A phenylalanine on a helix of uL6, a protein of the large bacterial ribosomal subunit, lies in a patch of nonpolar side chains bordered by charged ones. This patch is the target site for a 72-residue minibinder.

Target sequence: MSRIGKKAIEIPQGVEVSVENGQFIVKGRLGEMKRDYPARMLSVKVEDNKVFVSPVSKTEQTGVFWGTFRSHFNNMIQGVSKGWQKSLELVGVGYRAEVQGNDLVLTVGYSHPVKVTAPEGITFKVEKSIITVSGANKESVGDVSDKVRSIRPPEPYKGKGIKYIDEEVRRKAGKAAKTQTA

Starting binder: NLEREYEEHQRRFRRRIRALAREFNELQEQLKNADGEDRHEIRRRLRKVHRRMIDAFMRQYRFRERMRERLQ

All structures and outcomes here are computed rather than measured, with each effect inferred by comparing modelled complexes. Every candidate is made from the template, the best design so far, and judged against it. The binder initially lays its second helix across the target's Phe69 and its surroundings, and all the swaps fall in that helix.

The first candidate combines His40Lys and Arg51Tyr. In the template, His40 rests on the target's Tyr164, while Arg51 lies against its Glu139 and forms a salt bridge with its Asp143. Benchmarked against the template, the candidate ranks about equally for predicted binding. The binder shifts, Lys40 finds no lasting partner, and Tyr51 settles on the target's Thr68 and His72. New contacts may offset the lost ones, and the template stays.

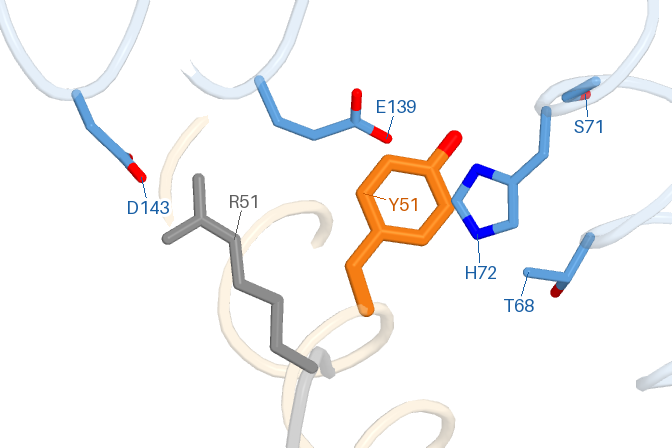
Arg51Tyr near the target's Thr68, His72, Glu139 and Asp143, with the old side chain gray, the new one orange and target residues blue. Dashes in these pictures mark polar contacts in a single prediction; the text goes by what most predictions agree on, which may be fewer bonds.

Tyr61Met replaces a ring that lies on the target's Pro38 and Arg40 and hydrogen-bonds to the backbone of its Ala39 and Arg40. The computed binding call is a large loss. The candidate cannot be placed reliably on the target. A flexible methionine probably makes a poor substitute for a flat, rigid ring against this loop.

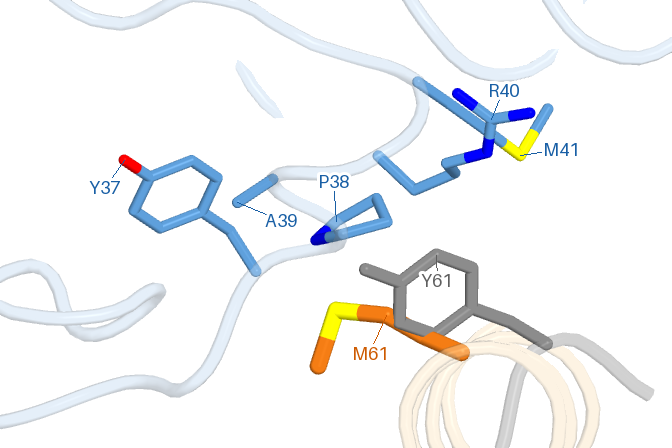
Tyr61Met beside the target loop from Tyr37 to Met41.

His40Ser and Arg62Met together alter the binder's contact with the target's Tyr164 and its salt bridge to the target's Asp36. With these swaps, predicted binding comes out about equal to the template's. Ser40 has no consistent contact, and Met62 only grazes Asp36. Neither original interaction seems essential here, but the swaps are not kept.

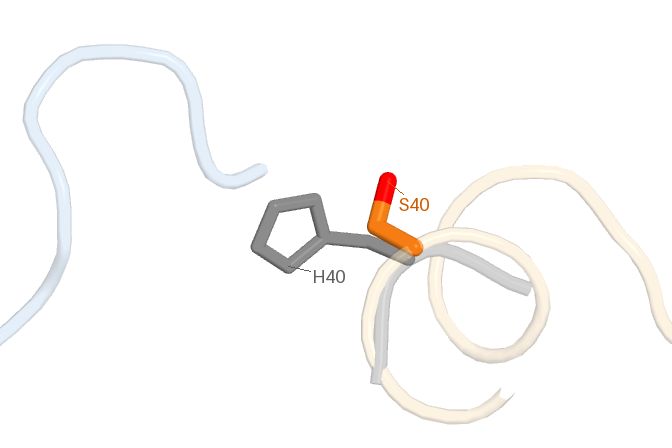
His40Ser, with the old binder laid onto the new pose and no target residue close enough to draw.

His50Glu and Ile54Leu both change residues facing the target's Thr68, which His50 brushes and Ile54 presses against. The candidate's modelled engagement with the target intensifies greatly, and it becomes the template. The binder repositions, with Leu54 nestled among the target's Arg35, Thr68, Phe69 and His72, while Glu50 only skims Thr68 and Ser71. Binder Arg18, on the first helix, gains a salt bridge to the target's Glu60. Leucine branches farther from the backbone than isoleucine and may fit better, though this pair alone cannot apportion the credit.

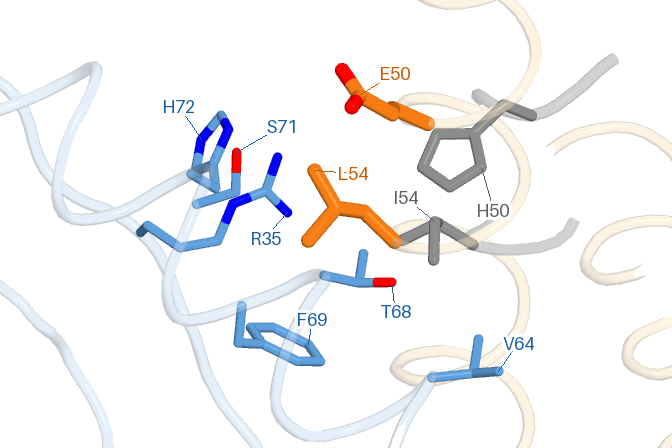
Ile54Leu and His50Glu with the target's Arg35, Val64, Thr68, Phe69, Ser71 and His72.

Arg64Lys alters a residue in faint contact with the target's Met41, and the accompanying Arg68Leu removes a positive charge close to the target's Arg40. The pair sharply weakens predicted affinity. No dependable pose emerges. Relieving a like-charge encounter might be expected to help, so the contacts leave this result unexplained, and either swap could be responsible.

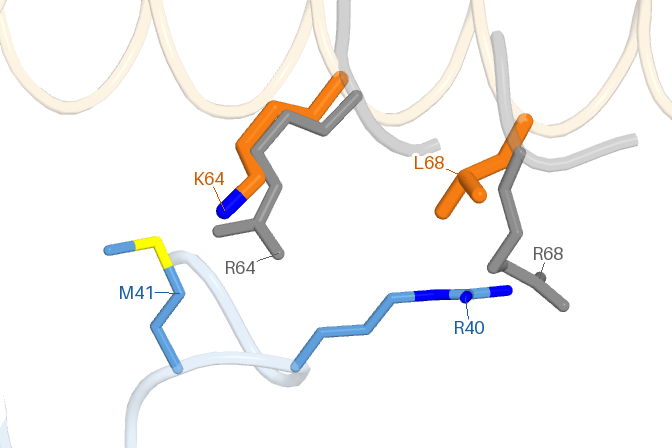
Arg68Leu and Arg64Lys near the target's Arg40 and Met41.

Arg51Trp puts a bulky ring in place of the arginine paired with the target's Asp143. Built from the template, this candidate is predicted to be much the weaker binder. Trp51 contacts the target's Arg35, His72 and Glu139, and binder Arg47 also loses its salt bridge to Asp143. Since tyrosine was tolerated in an earlier pair, lost charge may not be the whole reason. Tryptophan's greater size or the template's changed pose could matter.

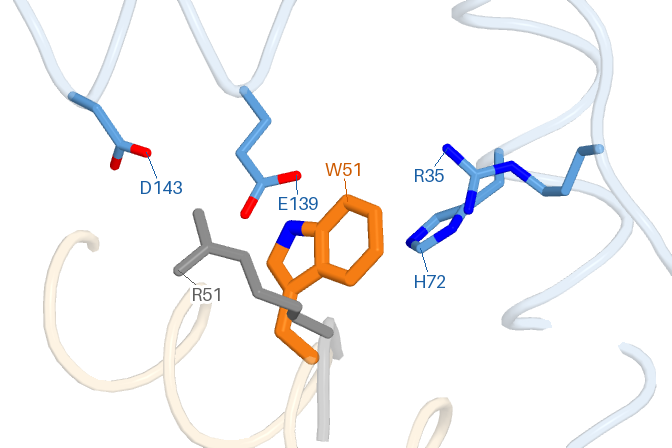
Arg51Trp among the target's Arg35, His72, Glu139 and Asp143.

Tyr61Phe removes the hydroxyl from a residue that now lies on the target's Pro38, Arg40 and Met41 and hydrogen-bonds to the Arg40 backbone. Set against the template, the candidate ranks about level for predicted binding. Phe61 keeps the packing without the hydrogen bond, suggesting that the ring does most of the work. The template retains tyrosine.

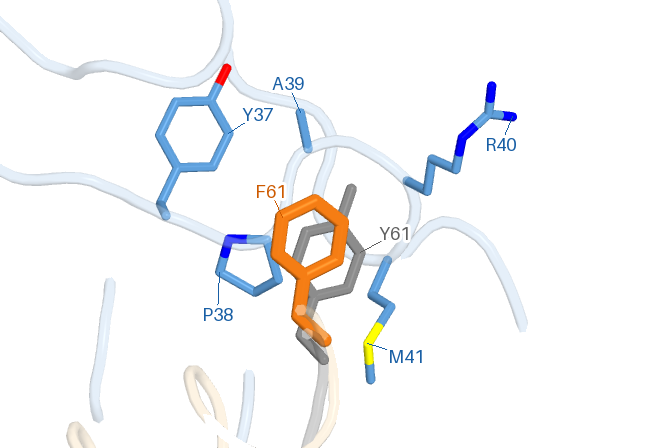
Tyr61Phe alongside the target's Pro38, Arg40 and Met41.

Met53Leu changes a side chain that only just reaches the target's Val64 and Thr68. The computed binding call is a gain, and the swap joins the template. Leu53 sits firmly against Val64, plausibly because a compact, less flexible side chain suits that small nonpolar surface. A like-charge approach between binder Glu37 and the target's Glu167 also disappears.

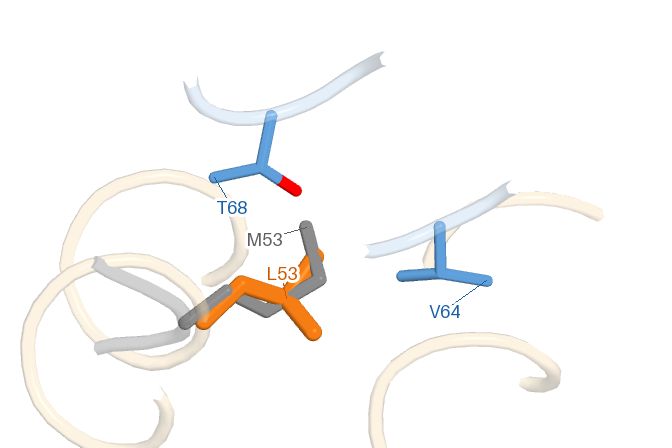
Met53Leu facing the target's Val64 and Thr68.

Tyr61Lys substitutes a charged chain for the ring resting on the target's Pro38, Arg40 and Met41. With this swap, predicted binding comes out far weaker than the template's. Lys61 turns to form a salt bridge with the target's Asp36, the binder shifts, and its salt bridges to the target's Glu60 and Arg170 are lost. Like methionine, lysine apparently cannot replace an aromatic face on this loop.

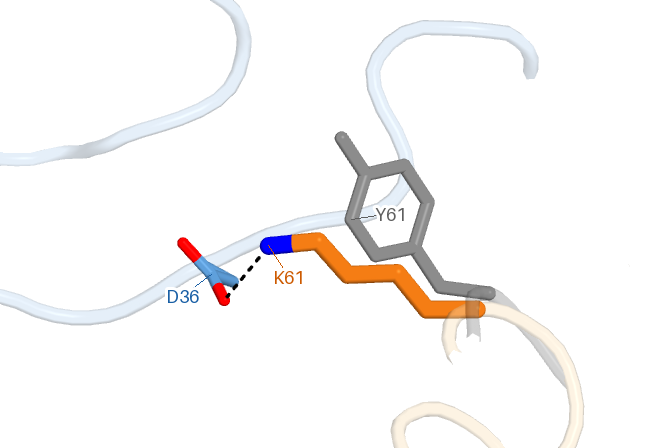
Tyr61Lys and the target's Asp36, with the old binder laid onto the new pose.

His40Gln comes paired with Leu54Gln. In the template, His40 touches the target's Tyr164 and Glu167 and hydrogen-bonds to its Asp166, while Leu54 lies against its Thr68, Phe69 and His72. Modelled engagement fades markedly. Gln40 keeps only Glu167, whereas Gln54 hydrogen-bonds to Arg35, His72 and the Thr68 backbone of the target. Those bonds may not repay the cost of stripping water from an amide beside Phe69. Earlier tolerance at position 40 points toward position 54, without isolating it.

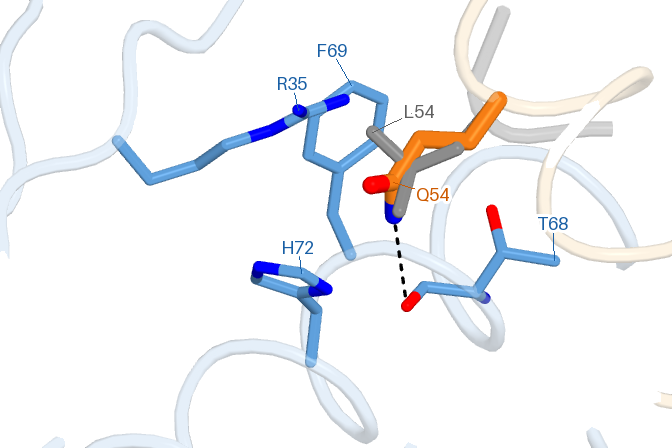
Leu54Gln among the target's Arg35, Thr68, Phe69 and His72.

In the candidate carrying Glu37Leu and Gln60Asn, the old Glu37 touches the target's Arg170 and hydrogen-bonds to its backbone, while Gln60 has no regular partner. The pair improves predicted affinity and is carried forward. Leu37 leans on the target's Glu167 and Asn60 stays uninvolved, though binder Asp35 loses its salt bridge to Arg170. Removing an acid near an acidic loop may help, but neither swap is tested alone.

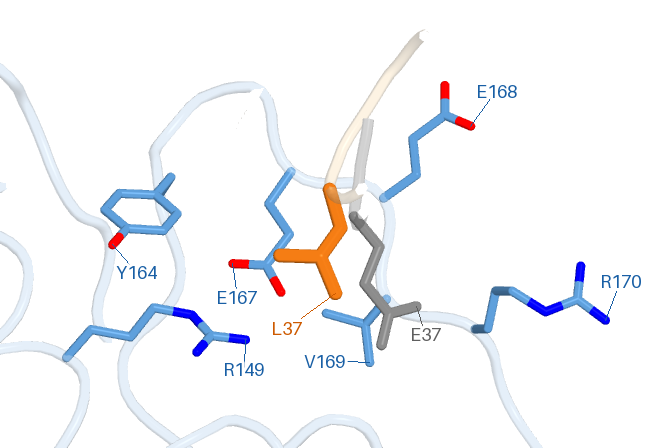
Glu37Leu near the target's Arg149, Tyr164 and the stretch from Glu167 to Arg170.

Glu50His and Tyr61Phe change, respectively, a residue skimming the target's Thr68 and the ring on its Pro38, Arg40 and Met41. Made from the updated template, this candidate is predicted to be by far the weaker binder. His50 presses on Thr68, Phe61 keeps only Pro38, and the pose moves. The binder's first helix loses contacts with the target's Glu60 and Gln61. Because Tyr61Phe was neutral earlier, suspicion falls on the histidine.

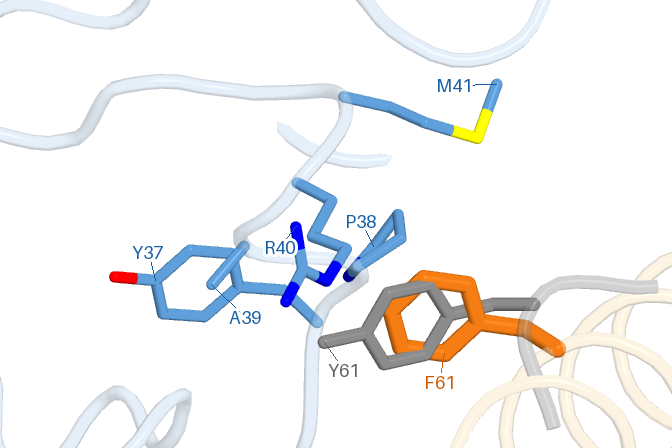
Tyr61Phe against the target loop from Tyr37 to Met41.

Glu50His by itself restores the starting residue where glutamate lightly meets the target's Thr68. Compared with the template, it ranks far lower for predicted binding. His50 packs against Thr68 and hydrogen-bonds to it, yet the binder again shifts. Its Arg14 and Ile17 leave the target's Gln61, and its Arg18 loses the target's Glu60. This swap alone is enough for a large loss, suggesting that glutamate permits a pose in which both helices reach the target.

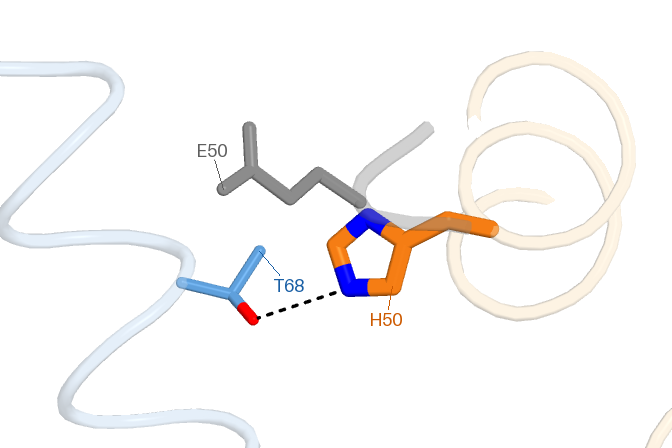
Glu50His next to the target's Thr68.

Phe57Trp and Met58Glu change neighbors in the middle of the interface. Phe57 covers the target's Val64, Phe65 and Phe69, and Met58 lies along its Asp36, Tyr37, Pro38 and Phe69. The computed binding call is a heavy loss. The candidate has no trustworthy pose. The larger ring may crowd the patch, or the new acid may be poorly accommodated between Asp36 and nonpolar groups.

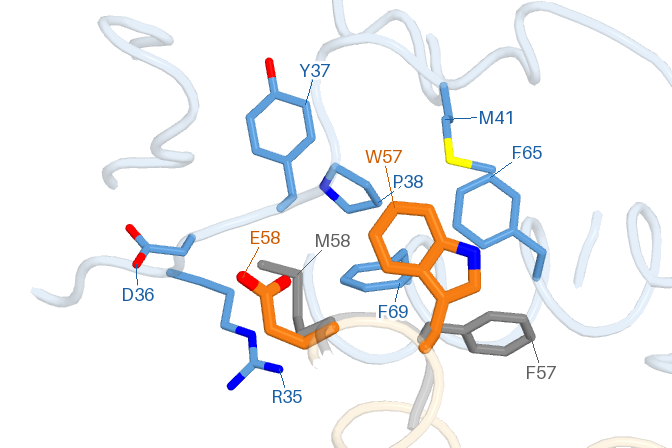
Phe57Trp and Met58Glu laid onto the earlier design's pose, near the target's Asp36, Tyr37, Pro38, Phe65 and Phe69.

Leu54Asn and Phe57Gln put amides in place of the leucine lying among the target's Arg35, Thr68, Phe69 and His72 and the ring covering its Val64, Phe65 and Phe69. With these swaps, predicted binding comes out much weaker. Asn54 makes only glancing contacts, Gln57 keeps just Phe65, and neither packs against Phe69. These polar side chains probably leave the hydrophobic patch poorly covered, though their separate effects are unknown.

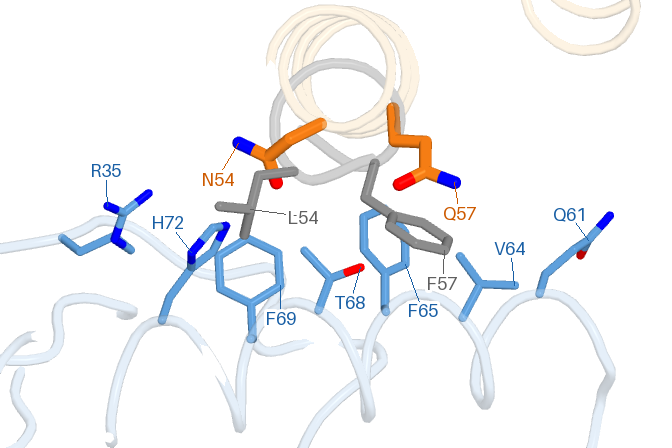
Phe57Gln and Leu54Asn with the target's Arg35, Val64, Phe65, Thr68, Phe69 and His72.

Arg47Tyr replaces a residue that touches the target's Glu139 and Gly142, forms salt bridges with its Asp143 and Asp146, and sits near its like-charged Lys86. Modelled engagement remains about steady, so the template stands. Tyr47 rests on the target's Lys138 and Glu139, and binder Arg51 loses its bridge to Asp143. Fresh packing and relief from Lys86 may balance the missing salt bridges.

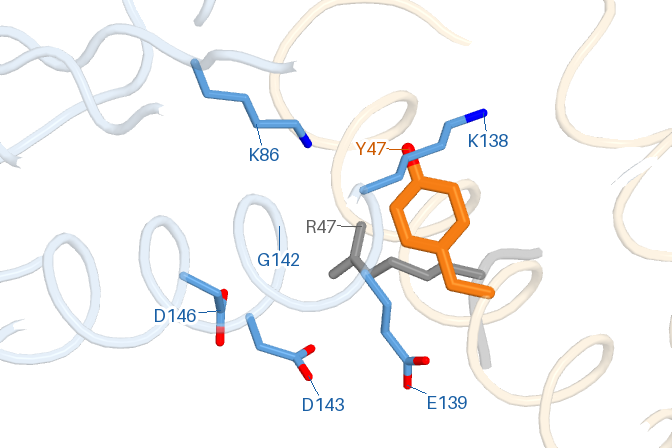
Arg47Tyr among the target's Lys86, Lys138, Glu139, Gly142, Asp143 and Asp146.

The best design overall carries Glu37Leu, His50Glu, Met53Leu, Ile54Leu and Gln60Asn. It is predicted to bind far better than the starting binder, with a confidently modelled interface.

Final binder: NLEREYEEHQRRFRRRIRALAREFNELQEQLKNADGLDRHEIRRRLRKVERRLLDAFMRNYRFRERMRERLQ

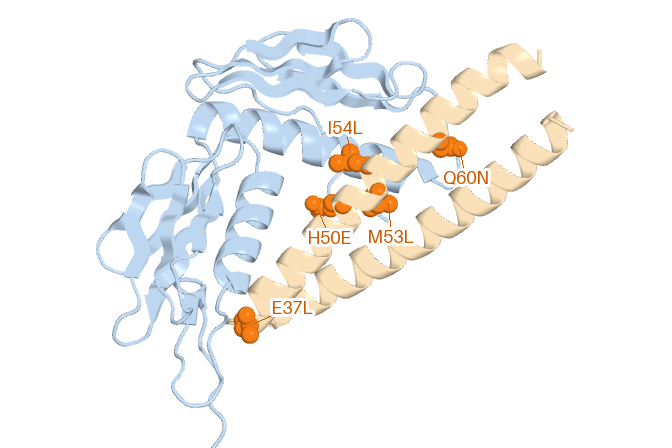
The whole final complex, with the target pale blue, the binder pale orange and the side chains that differ from the start as orange spheres.

Against this target, the predictions favor a nonpolar core around its Phe69, supplied by binder Leu54, Phe57 and Met58, with Leu53 on the target's Val64. Binder position 61 needs an aromatic ring, tyrosine or phenylalanine, on the target's Pro38 loop. Glutamate is preferred to histidine at binder position 50, apparently because it lets the first helix reach the target's Glu60 and Gln61. Leu37 and Asn60 are favored as a pair.

The binder's rim looks more forgiving, since changes at positions 40, 47, 51 and 62 can leave predicted binding level. The predictions argue against tryptophan at 51, methionine or lysine at 61, and changing Arg64 and Arg68 together to lysine and leucine. They also disfavor every candidate that brings a polar or charged side chain into positions 54, 57 or 58, even when it adds hydrogen bonds.